Mutating a nanobody against a DUF6894 family protein

The target is a DUF6894 family protein from an unclassified Methylobacterium: MRYFFDVHAGSLSDWDDVGIFVKDLDDAVSHATYMLAVVLGDIDRLGGDRHAVIMIRDSSGIPIATVKGHGREEPRVIFSLRR

The starting nanobody, numbered sequentially along its chain, is: QVQLQESGGGLVQAGGSLRLSCAASGSSLSDLSVGWYRQAPGKQRELVAHSLVLGIRLYADSVKGRFTISRDNAKNTVYLQMNSLKPEDTAVYYCNANEPDDDPDEIDYWGQGTQVTVSS

Folding the sequences together gives this model.
Amino acid sequence: MRYFFDVHAGSLSDWDDVGIFVKDLDDAVSHATYMLAVVLGDIDRLGGDRHAVIMIRDSSGIPIATVKGHGREEPRVIFSLRR
Amino acid sequence: QVQLQESGGGLVQAGGSLRLSCAASGSSLSDLSVGWYRQAPGKQRELVAHSLVLGIRLYADSVKGRFTISRDNAKNTVYLQMNSLKPEDTAVYYCNANEPDDDPDEIDYWGQGTQVTVSS
């Protein structure tokens, strides 16, 4: 399935127009968690607040999960409720 | 060991476009994080666009929708396409590359910069 991975890190961001094909949502969350680690590893170069968010959108572009991190804390996964 | 050379800067009128290039020698950029920074007179250097591993791209809000970072691994080069340029984009633009984040001996590589001047 194709998922989109939007990134927010301080005043920097990207909205993913390409997406990545992965097996399922669990794999998408694993991918987003790895992205979060990469982003947090670089964010200190700008003197940022060490906060980053990866938003996972489904194939229709609807947000379905968020992976949040701050510094060295354990990442948190928050699943969106449909509205 | 990695040497970075920026090119493509110059004088352009507002609304115009430029493409900056950052060519590397000595080692491959394919496994490095590469960013474009800029510094205007009297201001702190700021990150404008960053191409991380995994195809992650980040942009400052002031350039989102106008600037695009891209890579050409065959040419060992990273580009910054700059469209709809404004006078406030005037700065020296620097290319930066860094090694993966877990190396205790990591070294940042910086180019010498290329001047971009946007006239009104």

All structures and outcomes here are computed predictions about the binding interface, not measurements.

Q: Binder Leu52, in CDR2, rests against Val38, Val39 and Asp42 on a target helix. Is the starting design improved by L52T?

A: It appears so, with a large gain in predicted binding. Thr52 keeps only the Val38 contact, while binder His50 now meets target Asp42. A smaller, more polar side chain probably fits better beside that acid. This mutant becomes the parent, the best design so far and the base for further mutations.

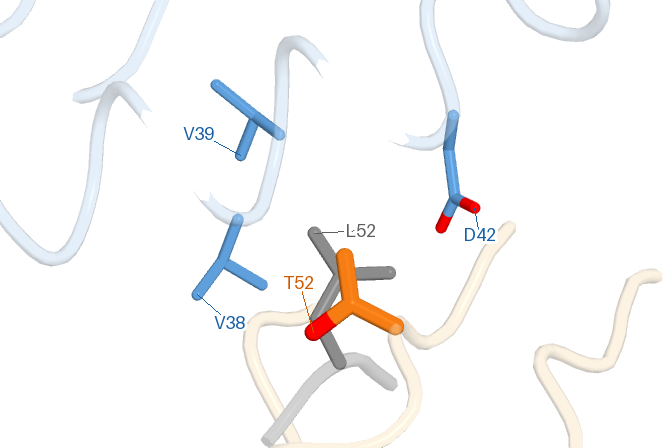
L52T beside target Val38, Val39 and Asp42, with the old side chain gray, the new one orange and target residues blue. Throughout, dashed lines are the polar contacts of just the one model drawn; the text follows the consensus of the predictions, so the two can differ.

Q: Binder Glu99, in CDR3, only grazes target Arg45. Claim: the E99N mutant is a better binder than the parent. Agree or disagree?

A: Disagree; it is predicted to bind far worse. Asn99 gains a backbone hydrogen bond to Arg45, and binder Thr52 reaches target Asp42, so the contacts do not explain the drop. Losing a negative charge near the arginine may matter.

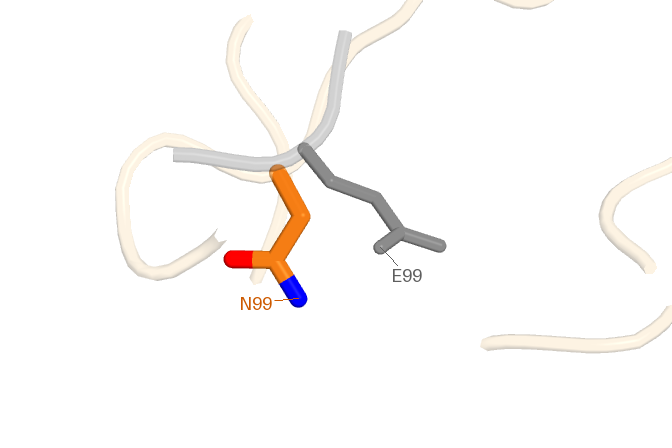
E99N, with no target residue near enough to draw.

Q: Binder Asn98, in CDR3, lies against target Arg45 and hydrogen-bonds to it. Were the binder to carry N98R, how would it fare?

A: Likely worse than the parent. Arg98 still touches Arg45, bringing two positive charges together. Binder Ser33 gains a hydrogen bond to Arg45, but binder Asp108 loses its salt bridge to it. Repulsion is the probable cause.

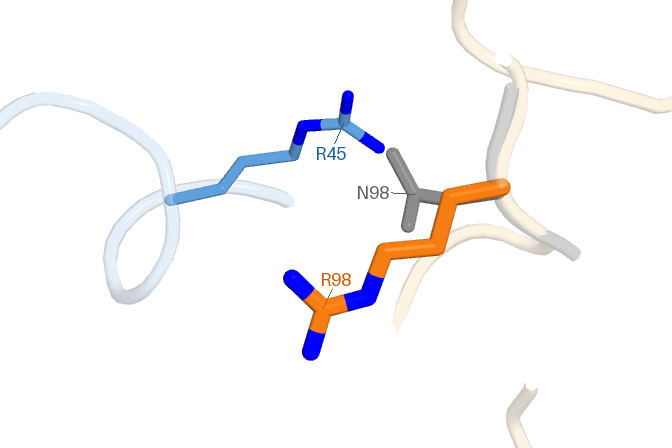
N98R beside target Arg45.

Q: Binder Pro104, in CDR3, leans on target Arg45. Indicate whether P104S raises, lowers or preserves predicted binding.

A: It roughly preserves it in the model, and the parent is kept. Ser104 has no lasting contact with the target, which suggests that the proline's contact contributes little.

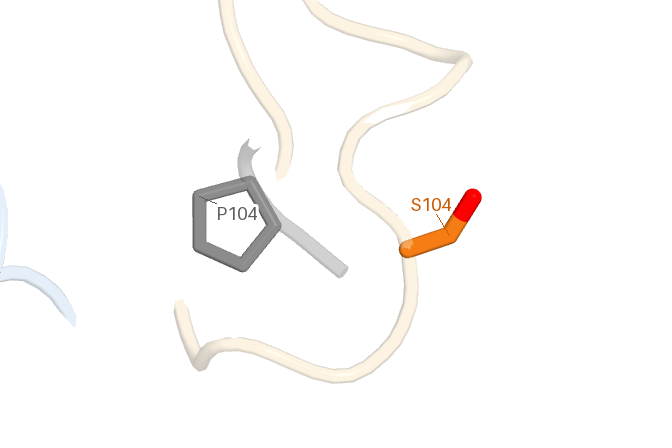
P104S, with the parent laid onto the mutant's pose and no target residue in range.

Q: Binder Thr52 sits against target Val38. Is this binder improved by T52E?

A: It appears not; predicted binding worsens greatly. The mutant cannot be placed reliably on the target, so its contacts are unknown. Glutamate plausibly suffers from bringing a longer, charged side chain next to the target's nonpolar valines and acidic Asp42.

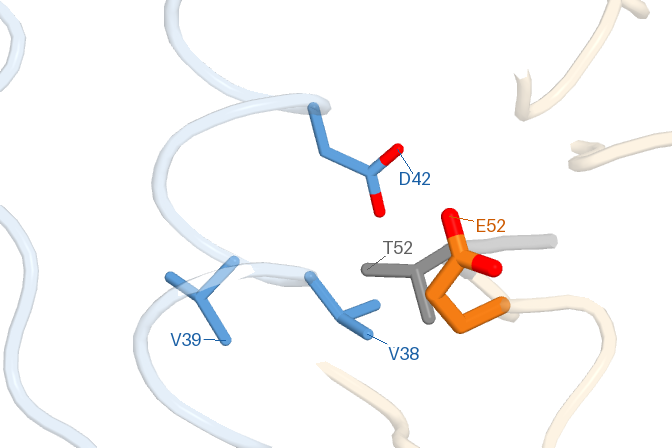
T52E with target Val38, Val39 and Asp42.

Q: Binder Tyr59, in CDR2, forms a backbone-to-backbone hydrogen bond with Ser13 on a target strand. Claim: the Y59I mutant binds better than the parent. Agree or disagree?

A: Disagree; its computed binding is much weaker. The backbone bond survives, binder Arg57 gains a salt bridge to target Asp14, and binder Asp61 pairs its backbone with target Ser11. However, binder Ile56, Leu58 and Asp108 lose their contacts with target Val38, Ser13 and Arg45, respectively. The binder may be shifting toward the strand at the expense of the helix.

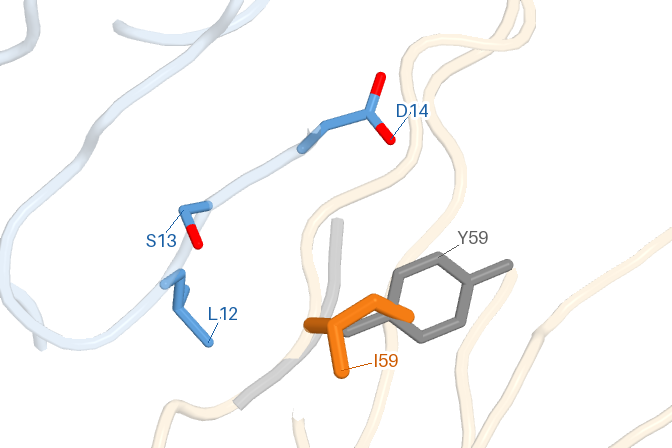
Y59I alongside target Leu12, Ser13 and Asp14.

Q: Binder Asp108, in CDR3, forms a salt bridge with target Arg45. How would a binder carrying D108Y fare against the parent?

A: Likely far worse. Tyr108 only brushes Arg45, and binder His50 loses contact with target Asp42. The neutral ring apparently cannot replace the pairing of opposite charges.

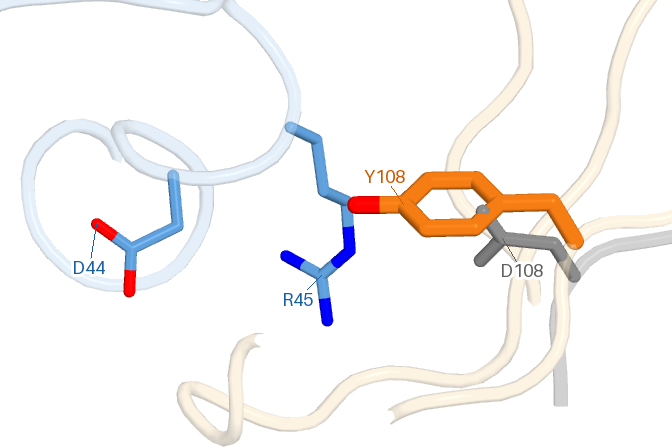
D108Y near target Asp44 and Arg45.

Q: Binder Leu58, in CDR2, nestles against Val7, Leu12 and Ser13 of the target's strands. Indicate whether L58I raises, lowers or preserves binding.

A: It lowers predicted binding sharply, and no dependable bound arrangement emerges. Isoleucine matches leucine in size and greasiness but branches nearer the backbone, so this site probably selects for shape.

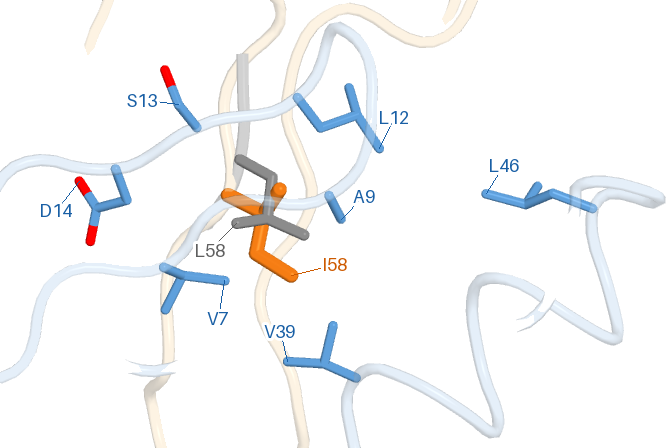
L58I among target Val7, Ala9, Leu12, Ser13, Asp14, Val39 and Leu46.

Q: Methionine offers an unbranched, flexible chain where binder Leu58 meets target Val7, Leu12 and Ser13. Is the binder improved by L58M?

A: It appears not; modelled binding worsens. Met58 keeps those contacts and also reaches target Val39 and Leu46, so lost contacts are not the explanation. It may fit less snugly than leucine, or cost more to hold still.

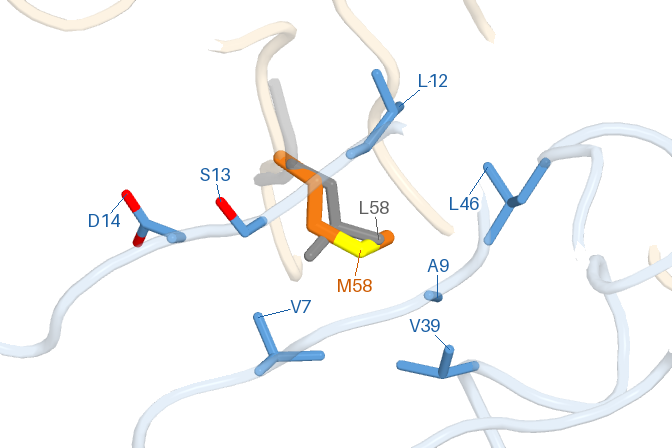
L58M among target Val7, Ala9, Leu12, Ser13, Asp14, Val39 and Leu46.

Q: Binder Leu58 touches the target's strands, while in CDR3 Asn98 hydrogen-bonds to target Arg45 and Ile107 skims it. Claim: combining L58P, N98D and I107L makes a better binder. Agree or disagree?

A: Disagree; the mutant is predicted to bind far worse, and its placement is uncertain. Proline is a reasonable suspect, since it removes a backbone hydrogen-bond donor at an already sensitive position, but the three effects cannot be separated.

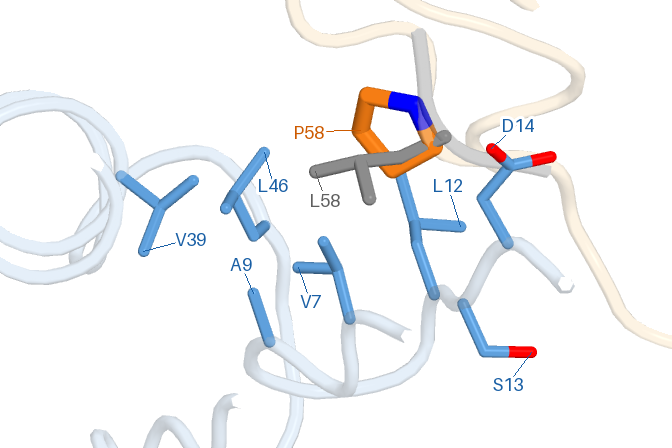
L58P laid onto the parent's pose, with target Val7, Ala9, Leu12, Ser13, Asp14, Val39 and Leu46.

Q: The parent still has Pro104 against target Arg45. Were it to carry P104T, how would it fare?

A: Likely on par with the parent, which stays in place. Thr104 makes no consistent contact, although binder Asp101 gains a backbone hydrogen bond with target Gly41 and binder Asp103 a salt bridge with target Arg72. As with serine, the proline seems dispensable.

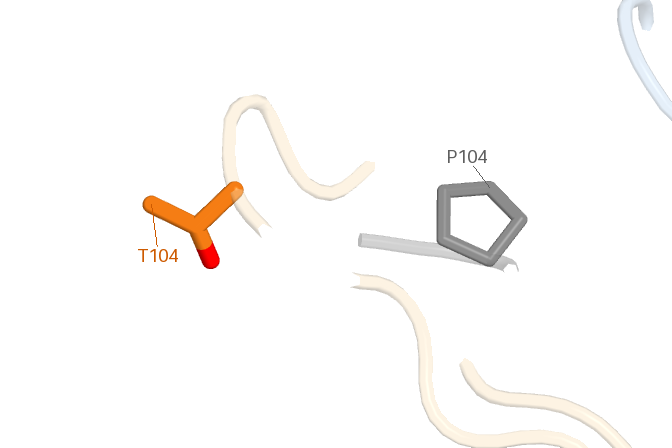
P104T, with the parent laid onto the mutant's pose and no target residue close enough to show.

Q: Binder Leu54, in CDR2, lies against Tyr34 and Val38 on the target helix. Does L54F raise, lower or preserve binding?

A: It lowers computed binding greatly, leaving no trustworthy model of the complex. Phenylalanine is also hydrophobic, so the likelier problem is a rigid ring too bulky for this spot.

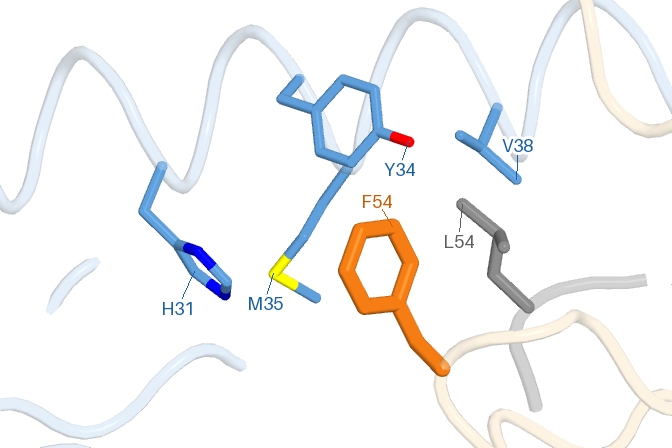
L54F with target His31, Tyr34, Met35 and Val38.

Q: In the binder's CDR3, Asp102 and Ile107 make only glancing contact with target Arg45, and Asp103 has no steady partner. Is the binder improved by D102T, D103P and I107D together?

A: It appears so; predicted binding improves, and all three mutations join L52T in the new parent. Thr102 hydrogen-bonds to Arg45 through both backbone and side chain, Pro103 adds a backbone bond to it, and Asp107 makes no stable contact. Binder Tyr59 now touches target Asp14, binder Asn98 hydrogen-bonds to target Asp42, and binder Asp101 pairs its backbone with target Gly41. The loop may settle better around the arginine, though no single mutation can be credited.

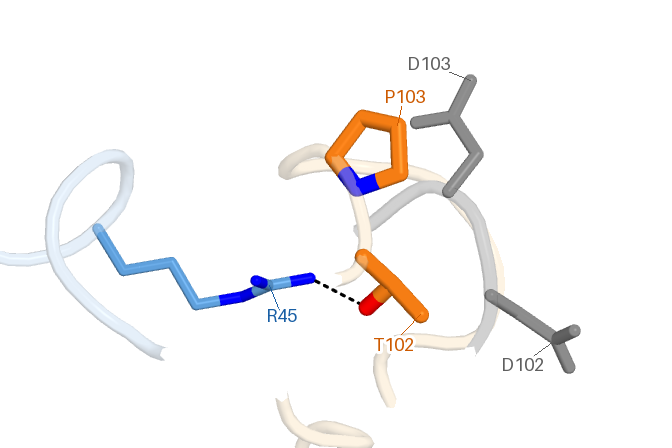
D102T and D103P beside target Arg45, with the earlier binder laid onto the mutant's pose.

Q: Binder Asn98 now hydrogen-bonds to target Asp42 and rests on target Arg45. Claim: the N98F mutant outdoes the parent. Agree or disagree?

A: Disagree; expected binding is about equal, so Asn98 stays. Phe98 lies against target Asp42, Arg45 and Leu46. Binder Arg57 gains a salt bridge to target Asp14, and binder Leu58 and Asp101 pack against target Ala9 and Gly41, respectively. Meanwhile, binder His50 leaves Asp42 and binder Thr102 loses its backbone bond to Arg45. The gains and losses plausibly cancel.

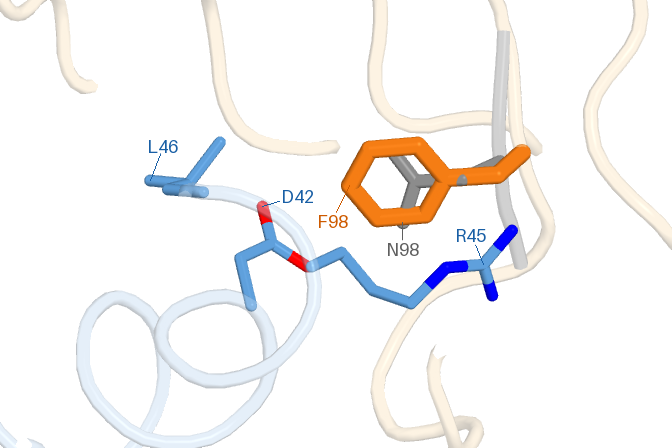
N98F with target Asp42, Arg45 and Leu46.

Q: Binder Pro100, in CDR3, just reaches target Gly41 and Asp42. Were the binder to carry P100I, how would it compare?

A: Likely worse than the parent. Ile100 settles against Gly41, but binder Tyr59 loses contact with target Asp14. Proline restricts the backbone, so its value here may lie in shaping the loop.

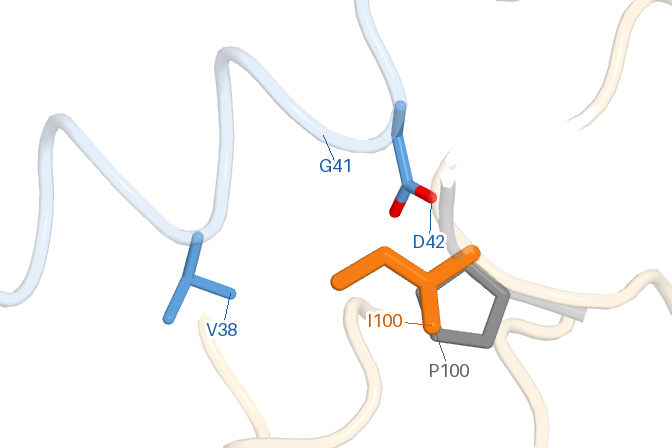
P100I near target Val38, Gly41 and Asp42.

Q: Binder Ser33, in CDR1, hydrogen-bonds to target Asp42. Indicate whether S33P raises, lowers or preserves binding.

A: It lowers predicted binding. Pro33 touches Asp42 but cannot donate a hydrogen bond. Binder Asn98 also loses its bond to that acid, and binder Tyr59 parts from target Asp14. Depriving the Asp42 carboxylate of polar partners is probably costly.

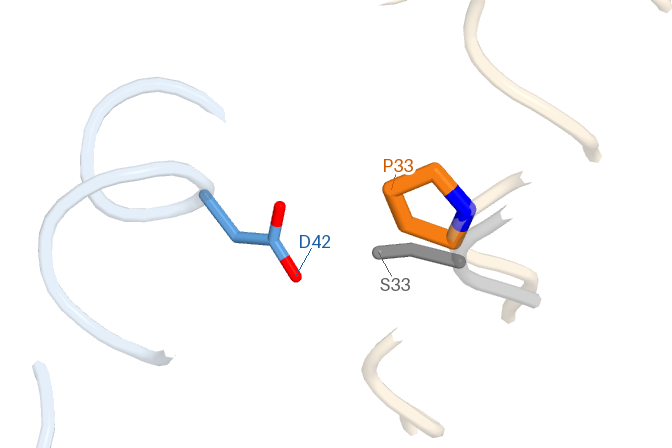
S33P beside target Asp42.

Q: Binder Leu54 still contacts target Tyr34 and Val38. Is this binder improved by L54V?

A: It appears so; modelled binding is stronger, and this mutant becomes the parent. Val54 touches the same residues, so the contacts alone do not explain the gain. Taken with the phenylalanine result, it suggests that a compact hydrophobic side chain fits this part of the helix best.

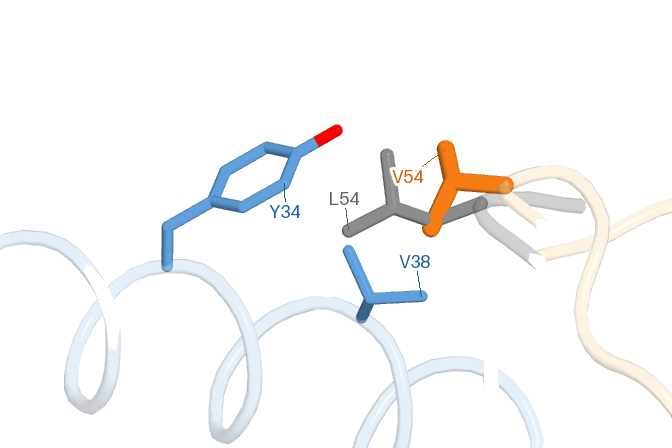
L54V against target Tyr34 and Val38.

Q: In the parent's remodelled CDR3, Glu99 still only grazes target Arg45. Claim: in this setting, E99N makes a better binder. Agree or disagree?

A: Disagree; it is predicted to bind worse, and Glu99 stays. Asn99 scarcely meets Arg45, while binder Asn98 and Asp101 lose their hydrogen bonds to target Asp42 and Gly41, and binder Pro104 leaves target Asp44. Setbacks in both backgrounds suggest that the glutamate helps through longer-range attraction or by supporting the loop.

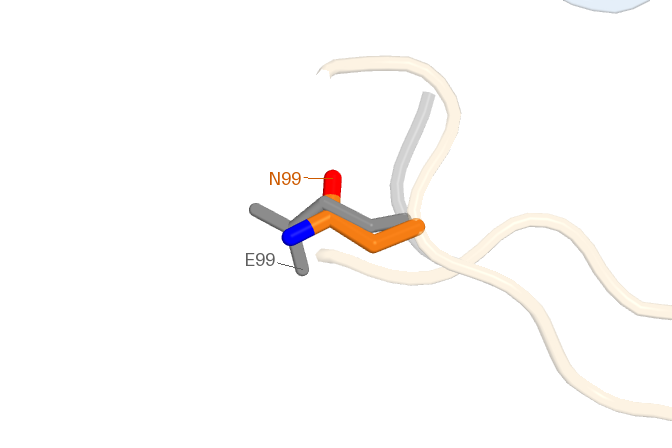
E99N in the remodelled CDR3, with no target residue near enough to draw.

The best design overall carries L52T, L54V, D102T, D103P and I107D. It has a confidently modelled interface and is predicted to bind far better than the start: QVQLQESGGGLVQAGGSLRLSCAASGSSLSDLSVGWYRQAPGKQRELVAHSTVVGIRLYADSVKGRFTISRDNAKNTVYLQMNSLKPEDTAVYYCNANEPDTPPDEDDYWGQGTQVTVSS

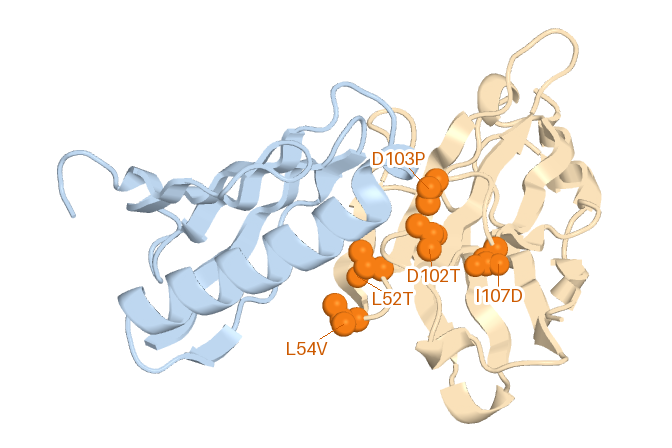
The final complex, with the target pale blue, the binder pale orange and side chains that differ from the start as orange spheres.

Against the target's helix, the predictions favor compact CDR2 side chains: Thr52 on target Val38 and Val54 on target Tyr34 and Val38, with binder Ile56 covering the neighboring nonpolar surface. At the target's strands, they favor leucine at binder position 58, even over close relatives, and Tyr59, whose backbone pairs with target Ser13. Framework residues Leu47 and Lys64 also touch the target but are untested.

Around the target's charged residues, the predictions favor polar partners. Target Asp42 takes hydrogen bonds from binder Ser33, His50 and Asn98. Target Arg45 is held by the salt bridge from binder Asp108 and by hydrogen bonds from Thr102 and Pro103, which are tested only together with Asp107. Binder Glu99 and Pro100 are worth keeping despite their slight contacts, whereas position 98 tolerates phenylalanine, and position 104 tolerates serine or threonine in the original loop.

On the binder, the predictions disfavor an acid at 52, a bulky ring at 54, a positive charge at 98, proline at 33 and loss of the acids at 99 or 108. Extra contacts alone do not ensure better predicted binding.